User: The target is the YjbR protein from Actinomycetes, with this sequence: MPSFADVAALALELPGTEEGVRYGHRTWQVGGKVYAWERPFSKADIKRFGSTAPPSGPVLAVSVADLGEKEAVLAAGDDAFFTIPHFDGYAAVLVELDRVGTDALREALEEAWACVAPAEAVAAHLRTHRASGGGGASA

The starting design is a 65-residue minibinder: GRPSFLERQIARARRAAEDVRAGRLNPPPPRPLPLYDAMNGGLTPREAYYERQRNAARVYELLLQ

Co-folded model of the target and the binder:
Amino acid sequence: MPSFADVAALALELPGTEEGVRYGHRTWQVGGKVYAWERPFSKADIKRFGSTAPPSGPVLAVSVADLGEKEAVLAAGDDAFFTIPHFDGYAAVLVELDRVGTDALREALEEAWACVAPAEAVAAHLRTHRASGGGGASA
Amino acid sequence: GRPSFLERQIARARRAAEDVRAGRLNPPPPRPLPLYDAMNGGLTPREAYYERQRNAARVYELLLQ
């Protein structure tokens, strides 16, 4: 089960990633843009669960490219990925760290990084994927 | 199956480049950054979408070089 220490380790493998803190929560950013952050629920979020119990474990937010990609991630059937009403119309998804596999977490972080990283960094990173045989899952 | 990370990023970059060339990507009104939302990188969702699409289009152009 991934922890925020595992999130940090995976994020810091991505070129130019820096760890920070905003509003008391850990963030991972590149070129000054946050692409992943700790996202505990606010009181308003909890209220919106109504009689349904909210997830009780650690929650990470990650950027996605657009709302179409958000819908694809949520429809893919991995229950670790979800959203809340506060995120409606916002190109990000939430991740239950107690439920996500390491490979899915790594991919989500890489996708989020690619959304916000400088174009030169993304192009260089994609060339590295091409050189390593591309198209395969990373361990 | 699901396309690989590389395949998805190339396809996203190509689509963004096509949208830019066709004039389908509309800039949001200008405003100072980062006064809007620190967790959203100081951008509204529309601003973030616009910037991400422009960035993806530049990625595609760089890959062609």
């Amino acid at each position: 089960m991934p922890s925020f220490a595992d999130v940090a380790a995976l994020a810091l493998e991505l070129p130019g990633t820096e760890e920070g803190v905003r509003y008391g929560h850990r963030t991972w950013q590149v070129g000054g843009k946050v692409y992943a952050w700790e996202r505990p629920f606010s009181k308003a979020d909890i209220k919106r669960f109504g009689s349904t119990a909210p997830p009780s474990g650690p929650v990470l937010a990650v950027s996605v490219a657009d709302l179409g990609e958000k819908e694809a991630v949520l429809a893919a059937g991995d229950d670790a990925f979800f959203t809340i009403p506060h995120f409606d119309g916002y190109a990000a998804v939430l991740v239950e760290l107690d439920r996500v596999g390491t490979d899915a977490l790594r991919e989500a972080l890489e996708e989020a990084w690619a959304c916000v990283a400088p174009a030169e960094a993304v192009a260089a990173h994609l060339r590295t994927h091409r050189a390593s045989g591309g198209g395969g899952a990373s361990a | 199956g699901r396309p690989s990370f590389l395949e998805r990023q190339i396809a996203r970059a190509r689509r963004a480049a096509e949208d830019v060339r066709a004039g389908r990507l509309n800039p949001p009104p200008p405003r100072p950054l980062p006064l809007y939302d620190a967790m959203n990188g100081g951008l509204t969702p529309r601003e973030a979408y616009y910037e991400r699409q422009r960035n993806a289009a530049r990625v595609y152009e760089l890959l062609l070089q």

How does it sit on the target?

Expert: All structures and binding outcomes here are computed, not measured. On the binder's helix 1, F5 and L6 lie against the target's L126 and H129, while R8 forms salt bridges with E107 and E111. Helix 3 runs past the target's K33, S63 and C115 and along the helix bearing A119 and A123. The binder's helix 2 and the following loop reach the target's R22, Y23, W37 and Y90.

User: What does L63K, in the binder's helix 3, do?

Expert: This mutant ranks lower than the starting design. L63 rests against the target's A123 and L126, whereas the lysine version cannot be placed reliably. A positive charge probably suits that nonpolar patch poorly, especially with the target's R127 and R130 nearby.

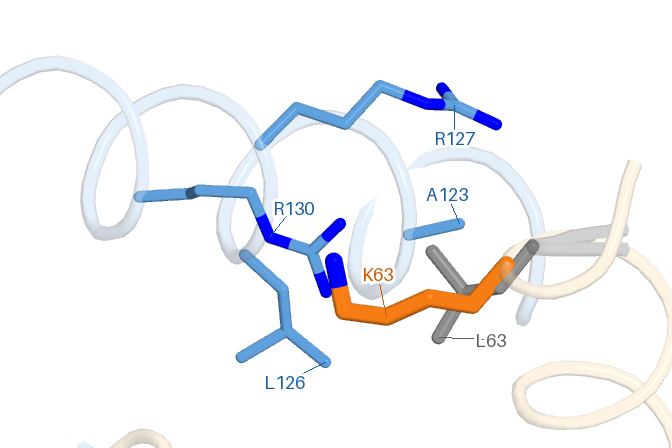
L63K near the target's A123, L126, R127 and R130, with the old side chain gray, the new one orange and target residues blue. Each close-up shows one of several predicted models, with close polar atoms joined by dashes; only those that persist from model to model count as bonds in the text.

User: And L62W, next door?

Expert: Computed binding is essentially unchanged. Like leucine, tryptophan covers the target's A119, E120 and A123 and keeps a backbone hydrogen bond to R127, while the binder's F5 loses touch with A114. The larger ring seems to fit without adding anything.

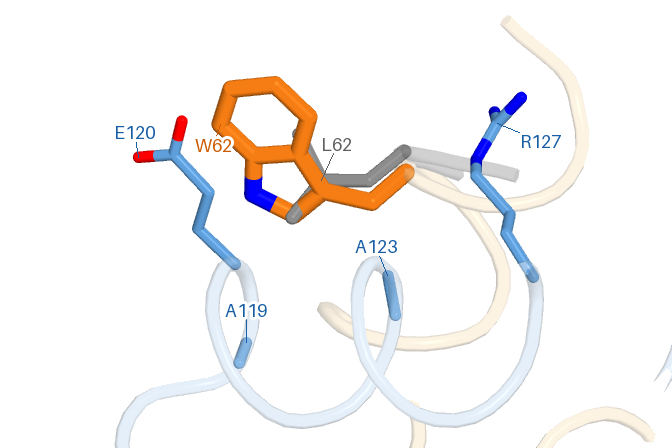
L62W with the target's A119, E120, A123 and R127.

User: How does R52M, also in helix 3, fare?

Expert: It ranks about the same. R52 hydrogen-bonds to the target's S63 and the V64 backbone and lies against C115; methionine keeps only the C115 contact. The binder's Q53 gains a hydrogen bond to the target's A65 backbone, which may compensate, and V59 slips off A123.

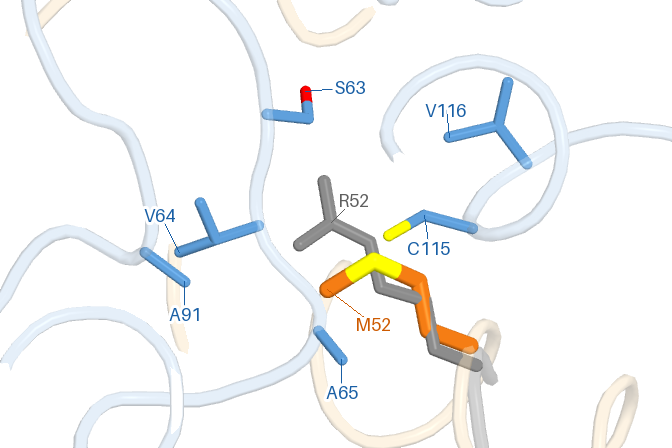
R52M with the target's S63, V64 and C115.

User: What about L63Y?

Expert: The modelled interface is about as good as before. Tyrosine keeps the target's L126, extends to R127 and R130, and hydrogen-bonds with both, using its backbone for R127. However, binder positions 59, 62 and 63 all lose contact with A123, so gains and losses may cancel.

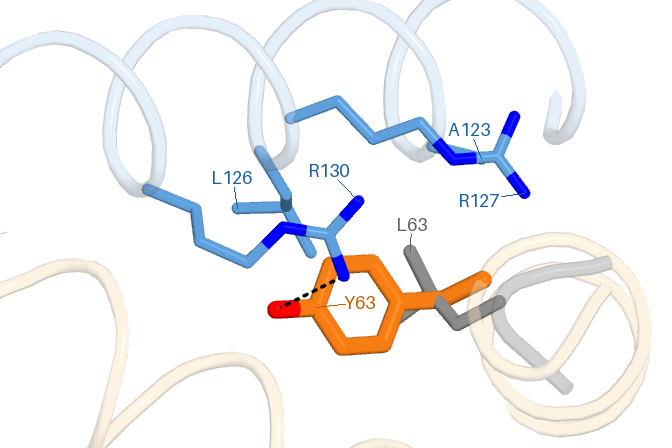
L63Y with the target's A123, L126, R127 and R130.

User: What happens with R52K?

Expert: Computed binding goes down. No dependable bound arrangement emerges to replace arginine's contacts with the target's S63, V64 and C115. Since methionine is tolerated, those hydrogen bonds are not indispensable. Lysine may bring a charge into this site without arginine's broad hydrogen-bonding group to satisfy it.

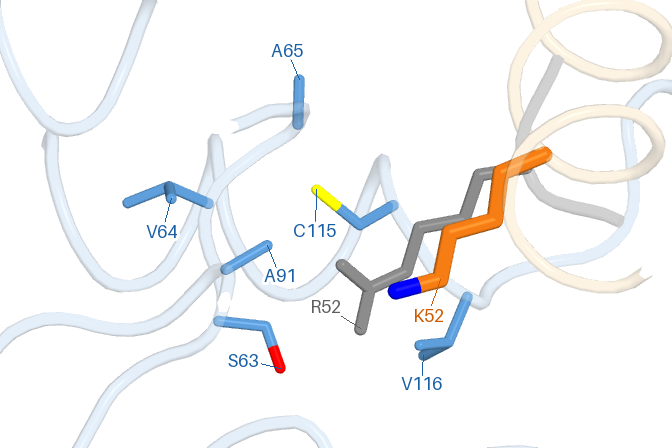
R52K with the target's S63, V64 and C115.

User: And V59W, further along that helix?

Expert: The modelled interface deteriorates. Valine nestles against the target's A119, V122 and A123, and with tryptophan the binder's placement becomes uncertain. The helices probably approach too closely here for such a large ring.

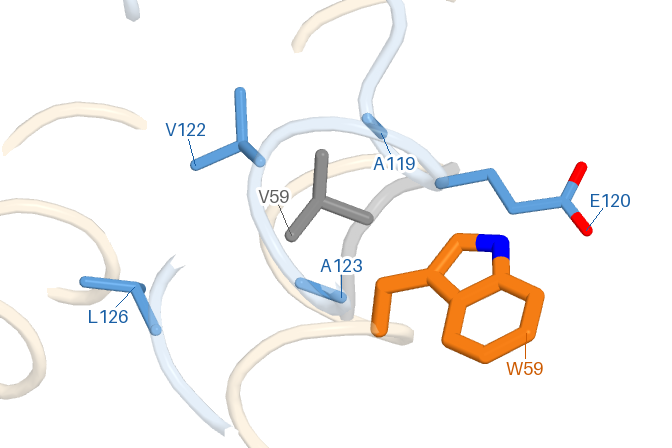
V59W with the target's A119, V122 and A123.

User: What does I10L do in helix 1?

Expert: The ranking hardly moves. Either side chain only grazes the target's R130, although the binder's Q9 gains contact with A114. A swap between similar nonpolar residues at the rim apparently matters little.

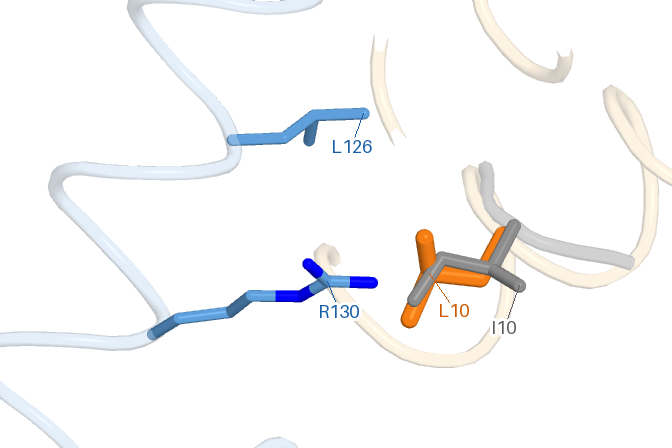
I10L with the target's L126 and R130.

User: How about V59F?

Expert: This mutant ranks lower. Valine's fit against the target's A119, V122 and A123 gives way to an unreliable model of the complex. Both aromatic substitutions thus suggest that room is limited here.

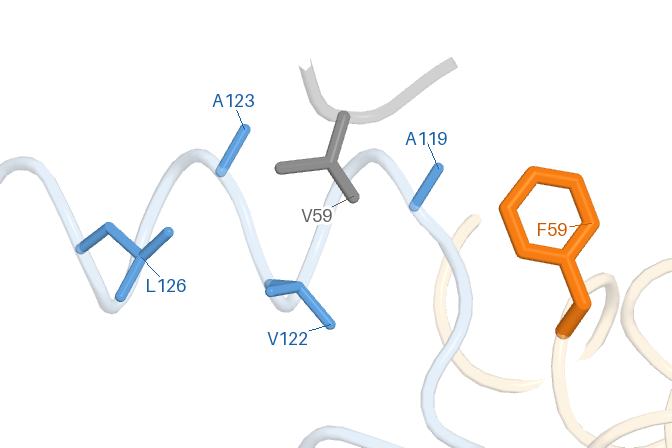
V59F laid onto the earlier design's pose, with the target's A119, V122 and A123.

User: What comes of N55G, in helix 3?

Expert: Computed binding goes down. N55 hydrogen-bonds to the target's backbone at A117 and A119, and the glycine mutant has no trustworthy docked position. Glycine removes the amide that makes those bonds and may also loosen the helix.

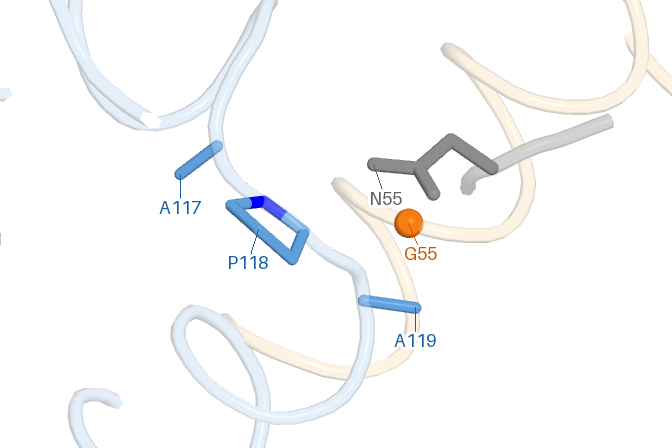
N55G laid onto the earlier design's pose, with the target's A117, P118 and A119.

User: And R2P, near the binder's N-terminus?

Expert: It ranks level with the best design so far, still the starting one. R2 only brushes the target's E107, and proline makes no lasting contact, while the binder's Q9 picks up A114. There seems to be little to lose here in this design.

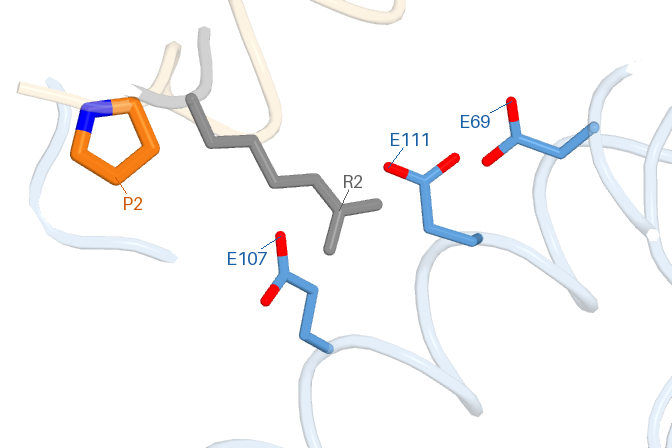
R2P with the target's E69, E107 and E111.

User: What does E51R do in helix 3?

Expert: The modelled interface deteriorates. E51 forms a salt bridge with the target's K33, and with arginine the complex cannot be modelled with confidence. Reversing the charge likely turns attraction into repulsion.

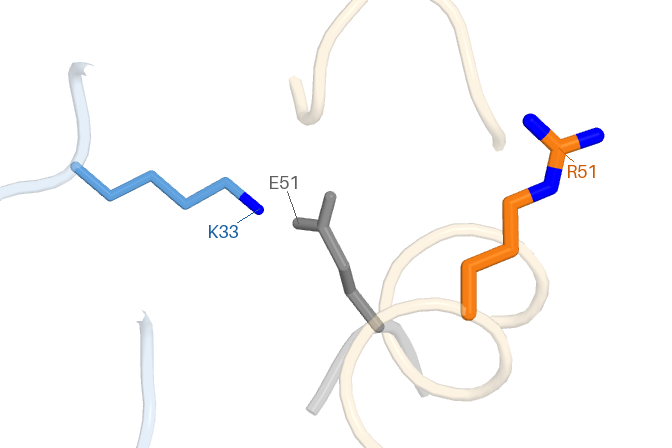
E51R laid onto the earlier design's pose, with the target's K33.

User: How does Y49M, in the same helix, compare?

Expert: Computed binding holds steady. Tyrosine leans on the target's D66, while the flexible methionine also reaches L67 and A91, and the binder's R52 adds a hydrogen bond to the A91 backbone. More contacts do not necessarily raise the rank.

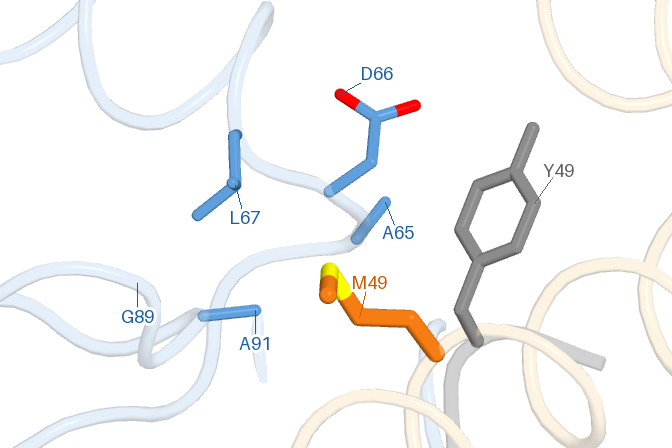
Y49M with the target's D66, L67 and A91.

User: What about Y36T, in helix 2?

Expert: This mutant ranks far higher and becomes the best design so far. Y36 has no lasting target contact, and threonine merely skims the target's Y23. The binder's P34 gains contact with the target's Y90, while Y49 loses D66 and V59 loses A123. These changes do not explain so large a gain, though removing a bulky ring may let this segment settle against the target.

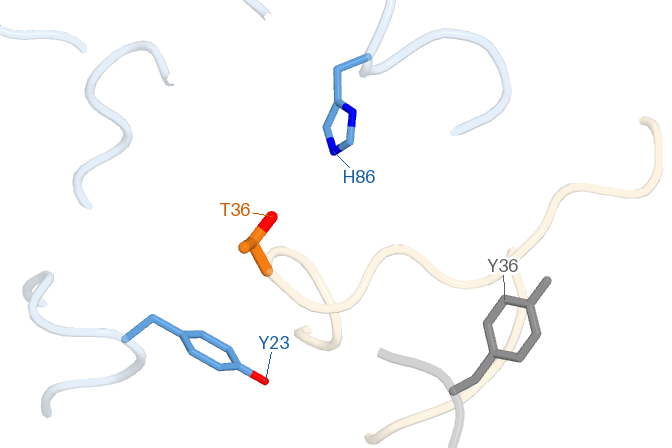
Y36T, with the old binder laid onto the new pose, near the target's Y23 and H86.

User: What do P34S and L35E, at the entry to helix 2, do together?

Expert: The modelled interface improves over Y36T alone, and both substitutions are carried forward. Serine touches the target's Y90 more lightly than proline does, and glutamate loses L35's backbone hydrogen bond to Y23, with no lasting contact in its place. The binder's N40, however, gains hydrogen bonds to the target's R39 and the H86 backbone, and M39 trades its close fit against W37 for a backbone hydrogen bond. The benefit may come from repositioning these neighbours, but neither substitution can be credited alone.

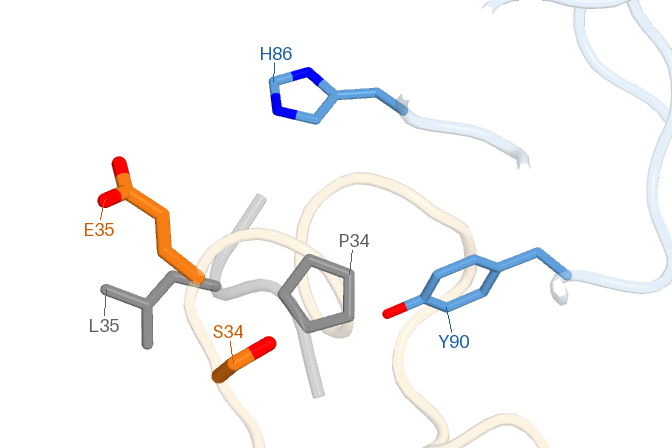
P34S and L35E with the target's H86 and Y90.

User: And L43I, in the loop before helix 3?

Expert: Computed binding goes up, making this the best design so far. Both side chains have only glancing contact with the target's Y90, and the binder's distant R2 gains a salt bridge with E107. The local contacts do not explain the gain; isoleucine's branching might subtly reshape the loop.

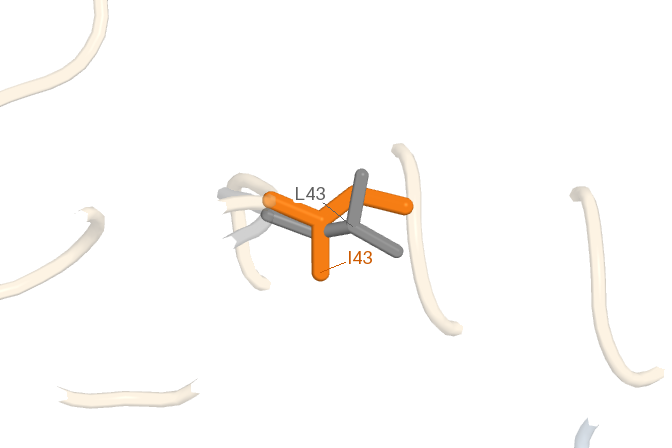
L43I, with no target residue close enough to be drawn.

User: What does P45E do, in helix 3?

Expert: It ranks far lower and is not kept. Proline sits against the target's G89 and Y90, whereas glutamate lies against Y90 and A91. The binder's R52 gains a hydrogen bond to the A65 backbone, but D37, M39 and N40 lose theirs to the target's Y90, W37 and H86, respectively. Proline's rigid ring probably helps hold the preceding segment in place.

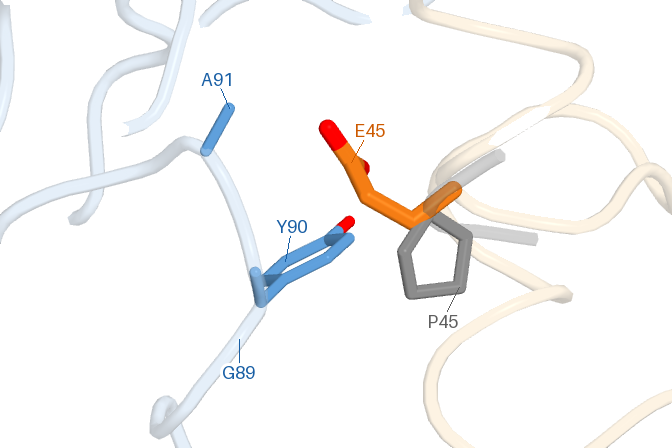
P45E with the target's G89, Y90 and A91.

User: Which design comes out best overall?

Expert: The one carrying P34S, L35E, Y36T and L43I, which ranks far higher than the start and has a confidently predicted interface. Its sequence is: GRPSFLERQIARARRAAEDVRAGRLNPPPPRPLSETDAMNGGITPREAYYERQRNAARVYELLLQ

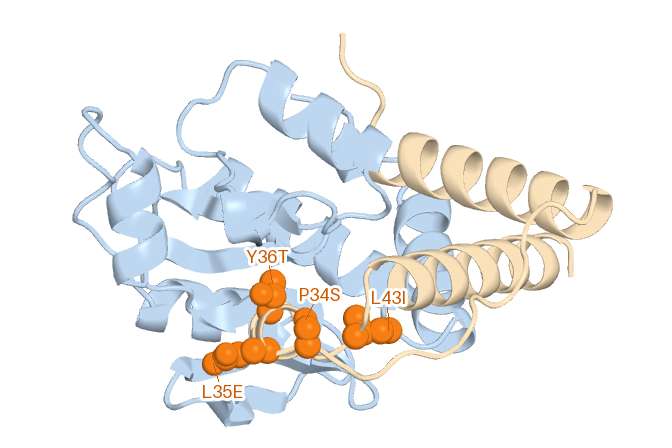
The final complex, with the target pale blue, the binder pale orange and side chains that differ from the start as orange spheres.

User: So what does this target want from a binder?

Expert: Along the binder's helix 3, the predictions favor an acidic residue at 51 facing the target's K33, an asparagine at 55 for the backbone of A117 and A119, and a compact nonpolar side chain at 59 against A119 and V122. Position 52 accepts arginine or methionine, and 62 and 63 accept leucine or the aromatics tried there.

On helix 1, the final model sets nonpolar F5 and L6 against the target's L126 and H129, and R2, R8 and R12 against the acidic patch of E69, E107 and E111. Of these, only R2 is varied, with little effect in the starting design.

Around the target's Y90, the predictions favor threonine at binder position 36, serine and glutamate together at 34 and 35, isoleucine at 43 and proline at 45, with D37, M39 and N40 supplying hydrogen bonds. They disfavor lysine at 52 or 63, bulky rings at 59, glycine at 55, arginine at 51 and, most strongly, glutamate at 45.